The target was the addiction module toxin RelE from Bacteroidota, possibly a single domain of it: MSYKIVSTHTFDRELKRLAKKHRSIKADLYELGEQLEENPTMGDEVIDHCYKIRMAISSKNKGKSGGARIITYVYVAQETVFLLSIYDKGEQEDISNHELKKLIESLDLDQ

The starting binder was a nanobody (VHH): EVQLVESGGGLVQPGRSLTLSCAASGFTFSEYSMTWYRQAPGKQRELVAFINDVKSYYADSVKGRFTISRDNAKNSIYLQMNSLRPEDTALYYCAASDGFFPKSLGAPDYWGQGTQVTVSS

Modelled complex:
Amino acid sequence: MSYKIVSTHTFDRELKRLAKKHRSIKADLYELGEQLEENPTMGDEVIDHCYKIRMAISSKNKGKSGGARIITYVYVAQETVFLLSIYDKGEQEDISNHELKKLIESLDLDQ
Amino acid sequence: EVQLVESGGGLVQPGRSLTLSCAASGFTFSEYSMTWYRQAPGKQRELVAFINDVKSYYADSVKGRFTISRDNAKNSIYLQMNSLRPEDTALYYCAASDGFFPKSLGAPDYWGQGTQVTVSS
Repeated sequence: MSYKIVSTHTFDRELKRLAKKHRSIKADLYELGEQLEENPTMGDEVIDHCYKIRMAISSKNKGKSGGARIITYVYVAQETVFLLSIYDKGEQEDISNHELKKLIESLDLDQ
Repeated sequence: EVQLVESGGGLVQPGRSLTLSCAASGFTFSEYSMTWYRQAPGKQRELVAFINDVKSYYADSVKGRFTISRDNAKNSIYLQMNSLRPEDTALYYCAASDGFFPKSLGAPDYWGQGTQVTVSS
């Protein structure tokens, strides 16, 4: 089963910032995307249907803490994974459940 | 002002080929991902092909027959459509977004007006 992957404005903005700092991040994300299409529930569920995925940033120096965190929302009815947020754990605090709920509310799920 | 202008549509026989073009202006073209969508009468608009600076994606119904490409120097994308079938008949739209993946429903930043492709004997 292969899910569609779509992004949100927030995810795209955050990815732009990270791509300026981490030259590998688009290639890393491409590889993750292929895995995610086949395994849409990758990672740890943080609230209903939302997952947090750890993704290594290949261009980061050895010994630096963490990698990127990607927050997803899995909408089974349309076989779609929404990419809600991406951040570098070493540069940013984890996203709150309140913020996650706001991102989910911004999705057009009545399609 | 942002403009996306599609061209190259027409009436063709099944099994033939067409190349669609989309010329863009009014934004920094190289920073955007580009998409071809199509809409047949009475159906929902569907993604046909998407291209970013790393990869192209295709709808299953066109894989192996259609190829998306881009030329950043000409601010243009193309859709090479081979082995055309009657079910490919649709209004084909060019769209632009700044996302690495296709945007959620109704989300592309800019849309063209479309070019008609009709595949009929």

The site combined helical target residues, including D12, K16, K26 and Y30, with strand residues K4 to S7, F82 and L83. The nanobody's CDR2 loop lay against target K26 and Y30, while CDR3 spanned both the helices and the strands. Numbering is sequential along each chain and follows no antibody scheme. All structures and binding effects described here were computed, and none was measured in a laboratory.

Trial 1, Y57F, removed the hydroxyl from a CDR2 tyrosine that only grazed target E37. The variant was predicted to bind about as strongly as the start, which was retained. F57 made no lasting contact, and binder S104 lost its contacts with target S7 and F82. The hydroxyl probably contributed little.

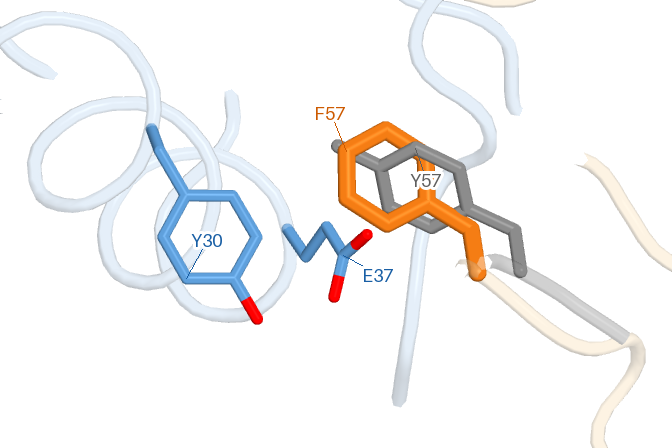
Y57F is shown near target Y30 and E37, with the old side chain gray, the new one orange and target residues blue. Only one of the repeated predictions is pictured each time, with dashes for its possible hydrogen bonds; the discussion ignores those that don't recur across predictions.

Trial 2, F100P, replaced a CDR3 ring that rested against target L15, K26, L29 and Y30. In the starting design, this mutation seemed unfavorable to predicted binding. No reliable arrangement of the complex emerged, so contacts could not explain the result, though proline may have distorted the loop.

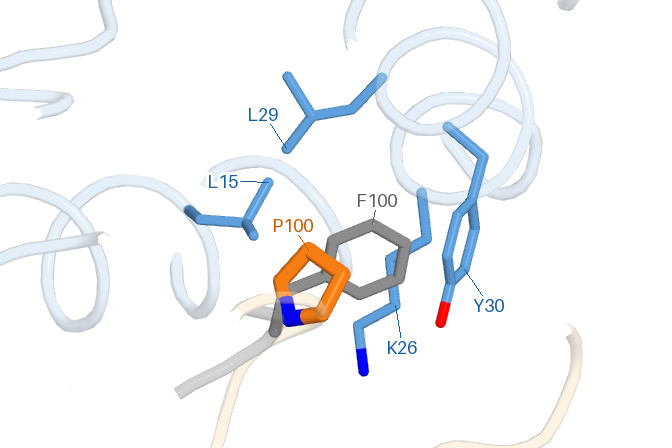
F100P is shown with target L15, K26, L29 and Y30.

Trial 3, D53K, reversed the charge of a CDR2 residue that formed a salt bridge with target K26. The binder ended up with weaker predicted binding. Its placement was uncertain, but repulsion between the two lysines was a plausible cause.

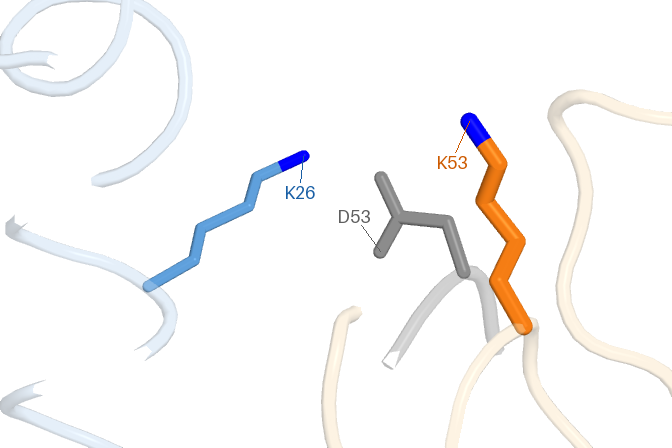
D53K is shown beside target K26.

Trial 4, G99S, gave a side chain to a CDR3 glycine that brushed target D12. In this variant, modelled binding was far stronger than at the start, making it the best design so far. S99 only lightly touched target S7 and D12, but the binder shifted. Binder K103 met target V6 and took over from binder P102 in bonding to the backbone of target S7, to which binder S104 also gained a hydrogen bond. Salt bridges to target D12 and E34 disappeared. Serine, being less flexible than glycine, may have settled the loop against the strand.

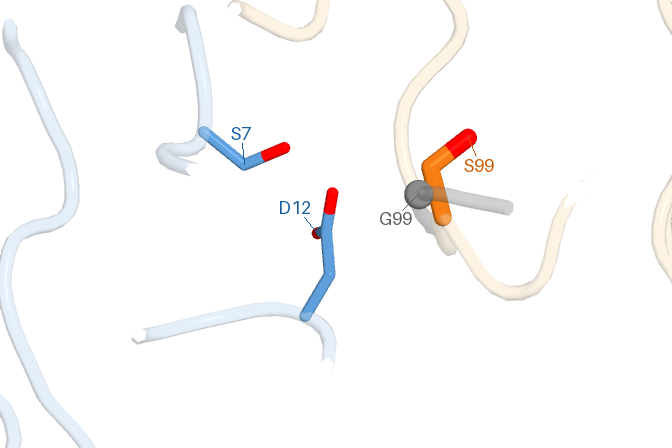
G99S is shown with target S7 and D12.

Trial 5, L105N, put a polar amide in place of a CDR3 leucine that lay against target V6, T8, F82 and L107 and shared a backbone hydrogen bond with target S7. Placed in the best design so far, it appeared unfavorable to computed binding. The binder moved, N105 rested on target D108 instead, and binder D53 lost its salt bridge. New contacts elsewhere apparently could not replace a hydrophobic anchor.

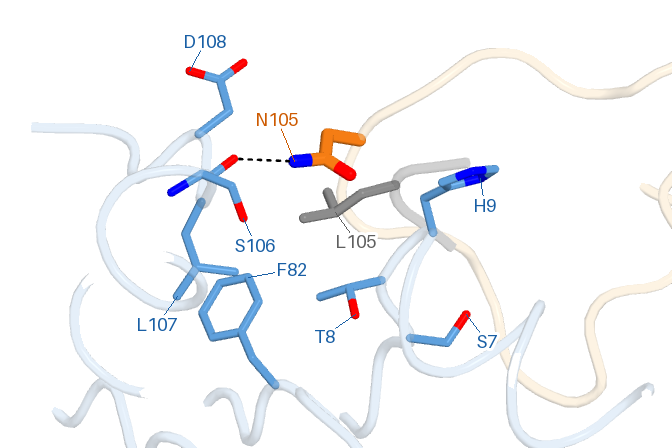
L105N is shown with target S7, T8, H9, F82, S106, L107 and D108.

Trial 6, F100I, exchanged the ring contacting target L15, K26, L29 and Y30 for a smaller, branched side chain. The binder came out with far weaker predicted binding. I100 kept the other partners but no longer reached target L15, suggesting that hydrophobic character could not stand in for the ring's shape.

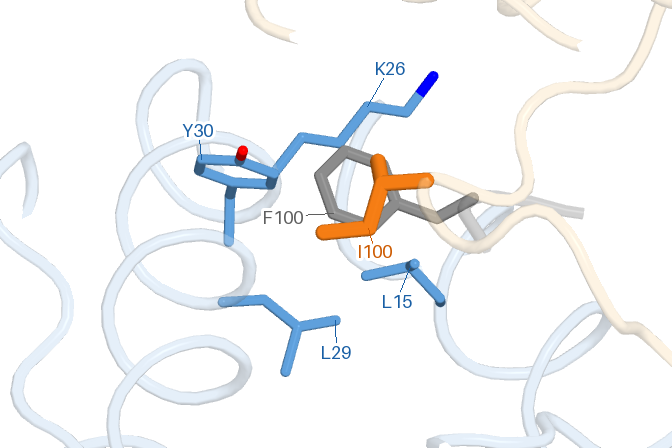
F100I is shown among target L15, K26, L29 and Y30.

Trial 7, G106S, altered a CDR3 glycine in faint contact with target H9. The variant's computed binding was stronger, and G99S+G106S became the best design so far. S106 made only glancing contact with target T8, H9 and D12, too little to explain the gain, although a stiffer loop may have helped.

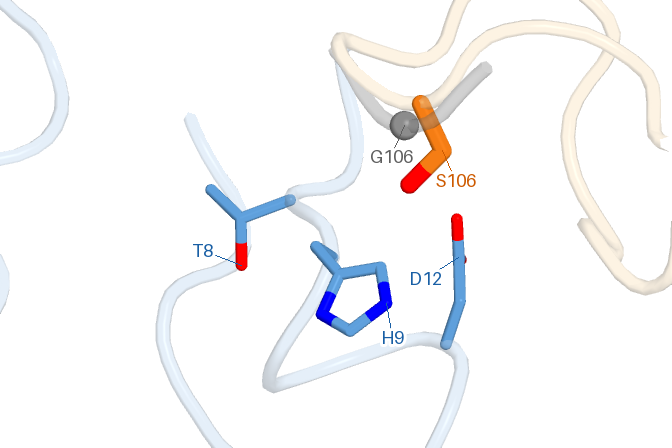
G106S is shown near target T8, H9 and D12.

Trial 8, F100D, put a negative charge where the ring had met target L15, K26, L29 and Y30. The mutation seemed favorable to predicted binding and joined the best design so far. D100 formed salt bridges with target K16 and K26, still leaned on the latter, and hydrogen-bonded through its backbone to target Y30. Binder N52 also gained a bond to that tyrosine, while binder D98 traded its salt bridge with target K16 for a backbone hydrogen bond. With two lysines flanking the patch, this polar network probably outweighed the lost packing.

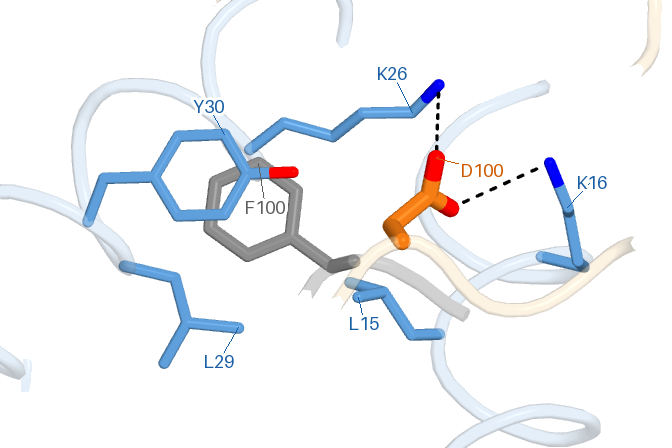
F100D is shown with target L15, K16, K26, L29 and Y30.

Trial 9, D100L, made that position hydrophobic again, removing the partner of target K16 and K26. The binder ended up binding far worse in the prediction, so aspartate stayed. L100 nestled against target L15, K26 and L29, but binder N52 lost its bond to target Y30 and binder D53 its bridge to target K26. The damage apparently spread through the polar network.

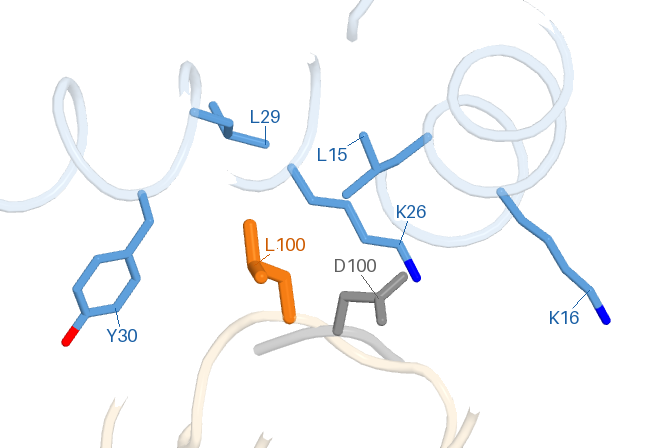
D100L is shown with target L15, K16, K26, L29 and Y30.

Trial 10, V54I, enlarged a CDR2 valine lying against target K26, A27 and Y30. Predicted binding was about as strong as in the best design so far, which kept its valine. I54 touched the same residues, so the extra carbon seemingly found nothing new.

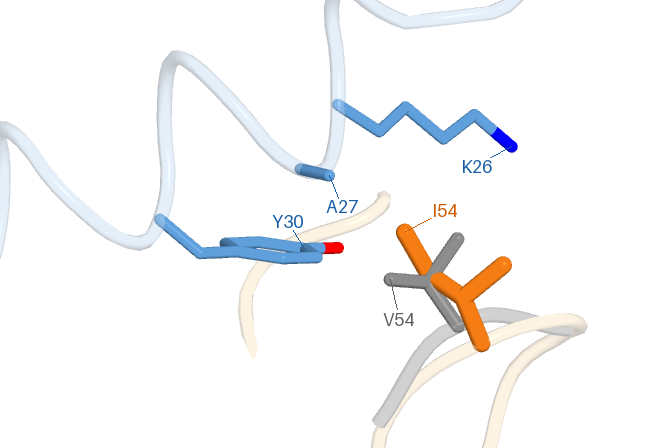
V54I is shown against target K26, A27 and Y30.

Trial 11, N52D, turned the CDR2 amide bonded to target Y30 into a carboxylate. This appeared highly unfavorable to modelled binding. D52 had no stable target contact, binder D100 lost its bonds to target K16 and Y30, and binder F101 came away from that tyrosine. Losing the amide was the likely cause, perhaps compounded by another negative charge near binder D53 and D100.

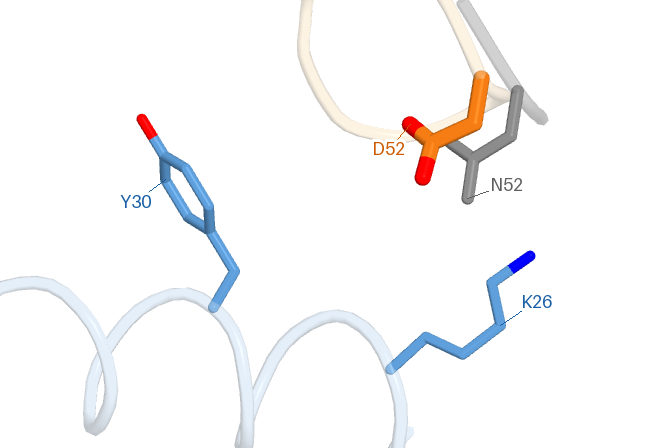
N52D is shown near target K26 and Y30.

Trial 12, K55I, removed the charge from a CDR2 residue resting on target Y30. The binder was expected to bind about as well as before, and the mutation was left out. I55 kept the contact, which probably needed only a hydrocarbon surface. Among other changes, binder D100 lost its bridge to target K16 without evident cost.

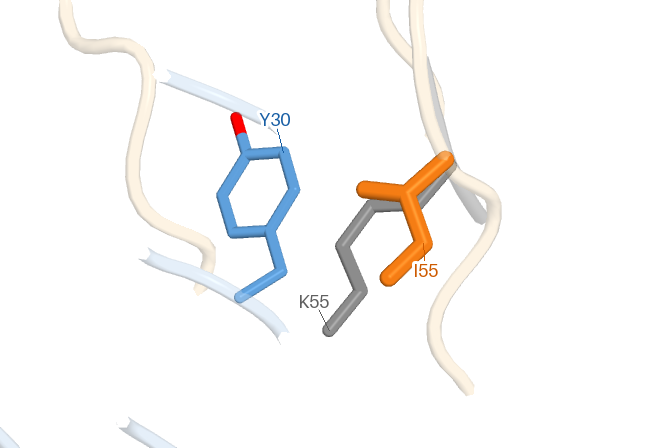
K55I is shown beside target Y30.

Trial 13, K103L, changed a CDR3 lysine that touched target V6 and paired backbones with target S7. Computed binding in this variant roughly matched the best design so far, so lysine remained. L103 preserved both contacts and added target K4. The backbone bond, which either residue could supply, may have mattered most.

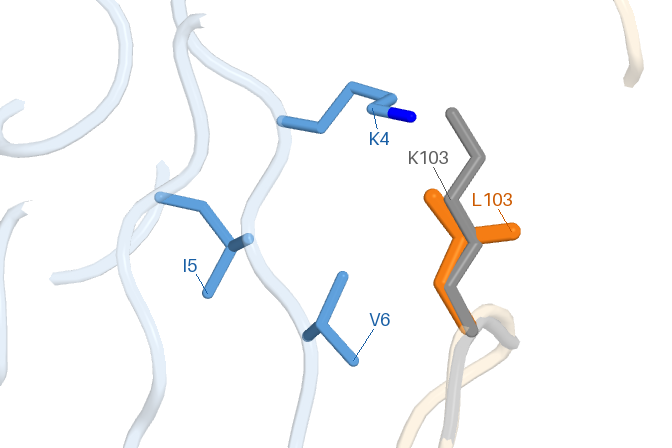
K103L is shown along target K4, I5 and V6.

Trial 14, S104R, placed a long, positive side chain where a CDR3 serine hydrogen-bonded to target S7 and D12. It seemed inconsequential for predicted binding and was not kept. R104 lay against target S7 without forming a salt bridge to target D12, and binder D98 and D100 lost their bonds to target K16. The contacts did not explain why these losses were tolerated.

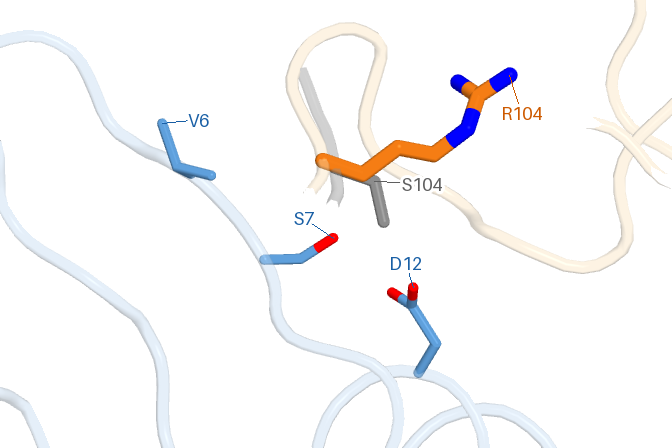
S104R is shown with target V6, S7 and D12.

Trial 15, L105T, put a shorter, more polar residue in place of the leucine covering target V6, T8 and F82. The binder was left with far weaker modelled binding. T105 kept the backbone bond to target S7 but none of the packing, suggesting that backbone pairing alone was insufficient here.

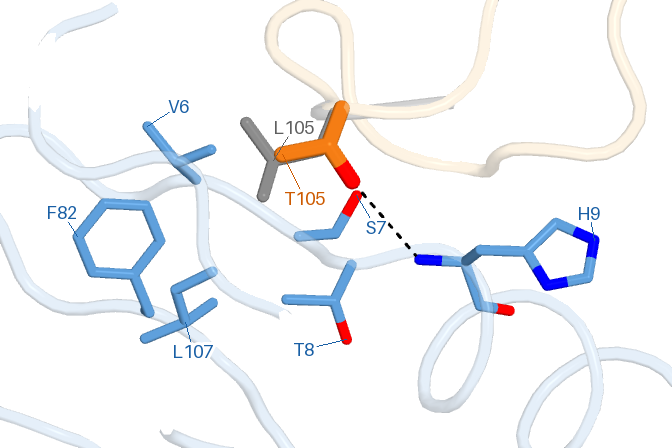
L105T is shown with target V6, S7, T8, H9, F82 and L107.

Trial 16, N52G, deleted the side chain that bonded to target Y30. In this variant, predicted binding was far weaker than in the best design so far. G52 made no persistent contact, and binder D100 again lost its bonds to target K16 and Y30, although binder K55 gained one to the tyrosine. Since glycine added no charge, the missing amide was the simplest explanation for both results at this position.

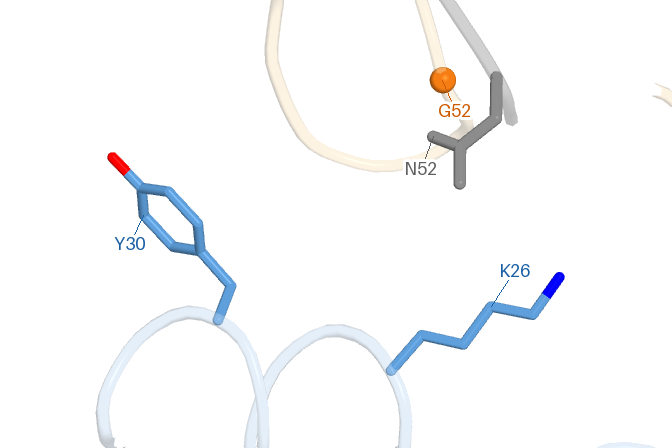
N52G is shown near target K26 and Y30.

Trial 17, K103M, substituted an uncharged chain of similar length for the lysine beside target V6 and S7. It appeared to make little difference to computed binding and was not adopted. Like leucine, M103 kept both contacts and reached target K4, again implying that the charge was dispensable.

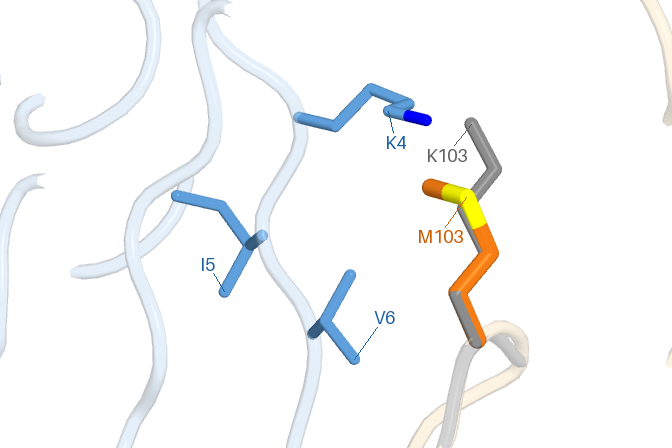
K103M is shown along target K4, I5 and V6.

Trial 18, V54M, put a longer, flexible side chain where valine met target K26, A27 and Y30. The binder ended up with about the same predicted affinity, and valine stayed. M54 had the same partners, so this surface seemed to accept hydrophobic residues of several sizes.

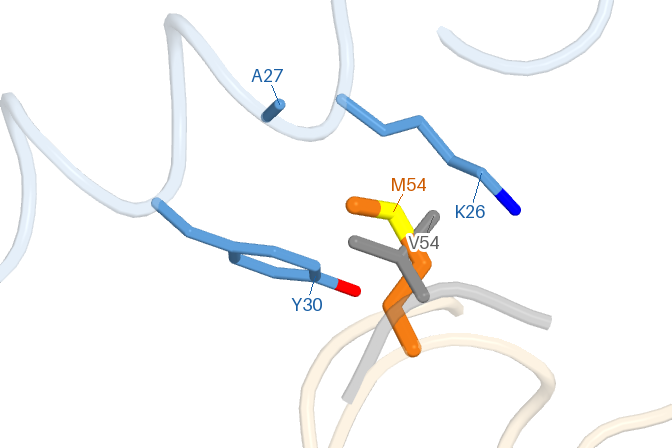
V54M is shown against target K26, A27 and Y30.

Trial 19, L105W, introduced a bulky ring system where leucine contacted target V6, T8 and F82. Modelled binding was far weaker than in the best design so far. W105 kept target V6, F82 and the backbone bond and reached target L107 and L109, but it left target T8, and binder S106 lost its hydrogen bond to target D12. The extra bulk may have strained the loop's fit.

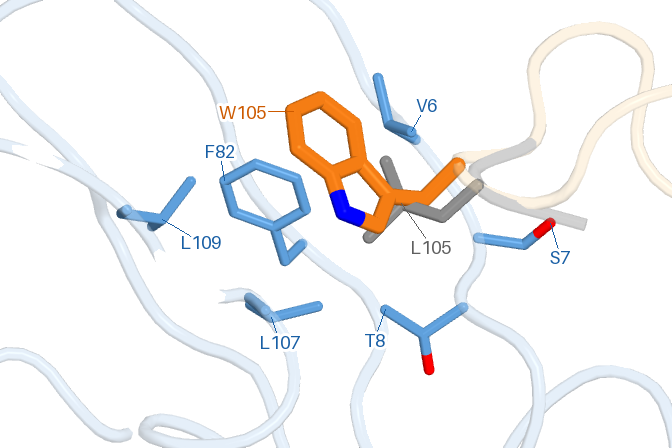
L105W is shown with target V6, S7, T8, F82, L107 and L109.

The best variant overall was G99S+F100D+G106S, predicted to bind far better than the start through a confidently modelled interface: EVQLVESGGGLVQPGRSLTLSCAASGFTFSEYSMTWYRQAPGKQRELVAFINDVKSYYADSVKGRFTISRDNAKNSIYLQMNSLRPEDTALYYCAASDSDFPKSLSAPDYWGQGTQVTVSS

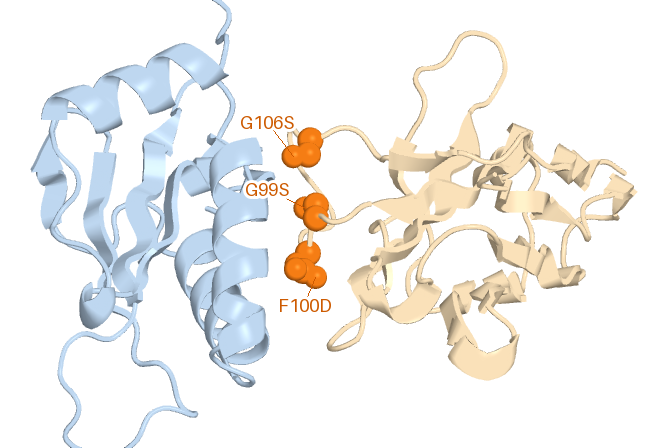
The whole complex is shown with the target pale blue, the binder pale orange and the side chains of G99S+F100D+G106S as orange spheres.

Against the target's helices, the predictions favored a polar network: binder D100 and D53 paired with target K26, and the amide of binder N52 bonded to target Y30. Along the strands, they favored backbone pairing with target S7 through binder positions 103 and 105, with leucine at 105 covering target V6, T8 and F82. Serine was preferred to glycine at binder positions 99 and 106, both of which hydrogen-bonded to target D12 in the final model. Binder F101 sat among target I5, F11, L29, Y30 and L83, but was never varied.

Binder positions 54, 55, 57, 103 and 104 tolerated the substitutions tried without predicted gain. The changes to avoid, according to the predictions, were removing the amide at binder position 52, reversing the charge at 53, placing proline, isoleucine or leucine at 100, and exchanging the leucine at 105 for a polar or much bulkier side chain.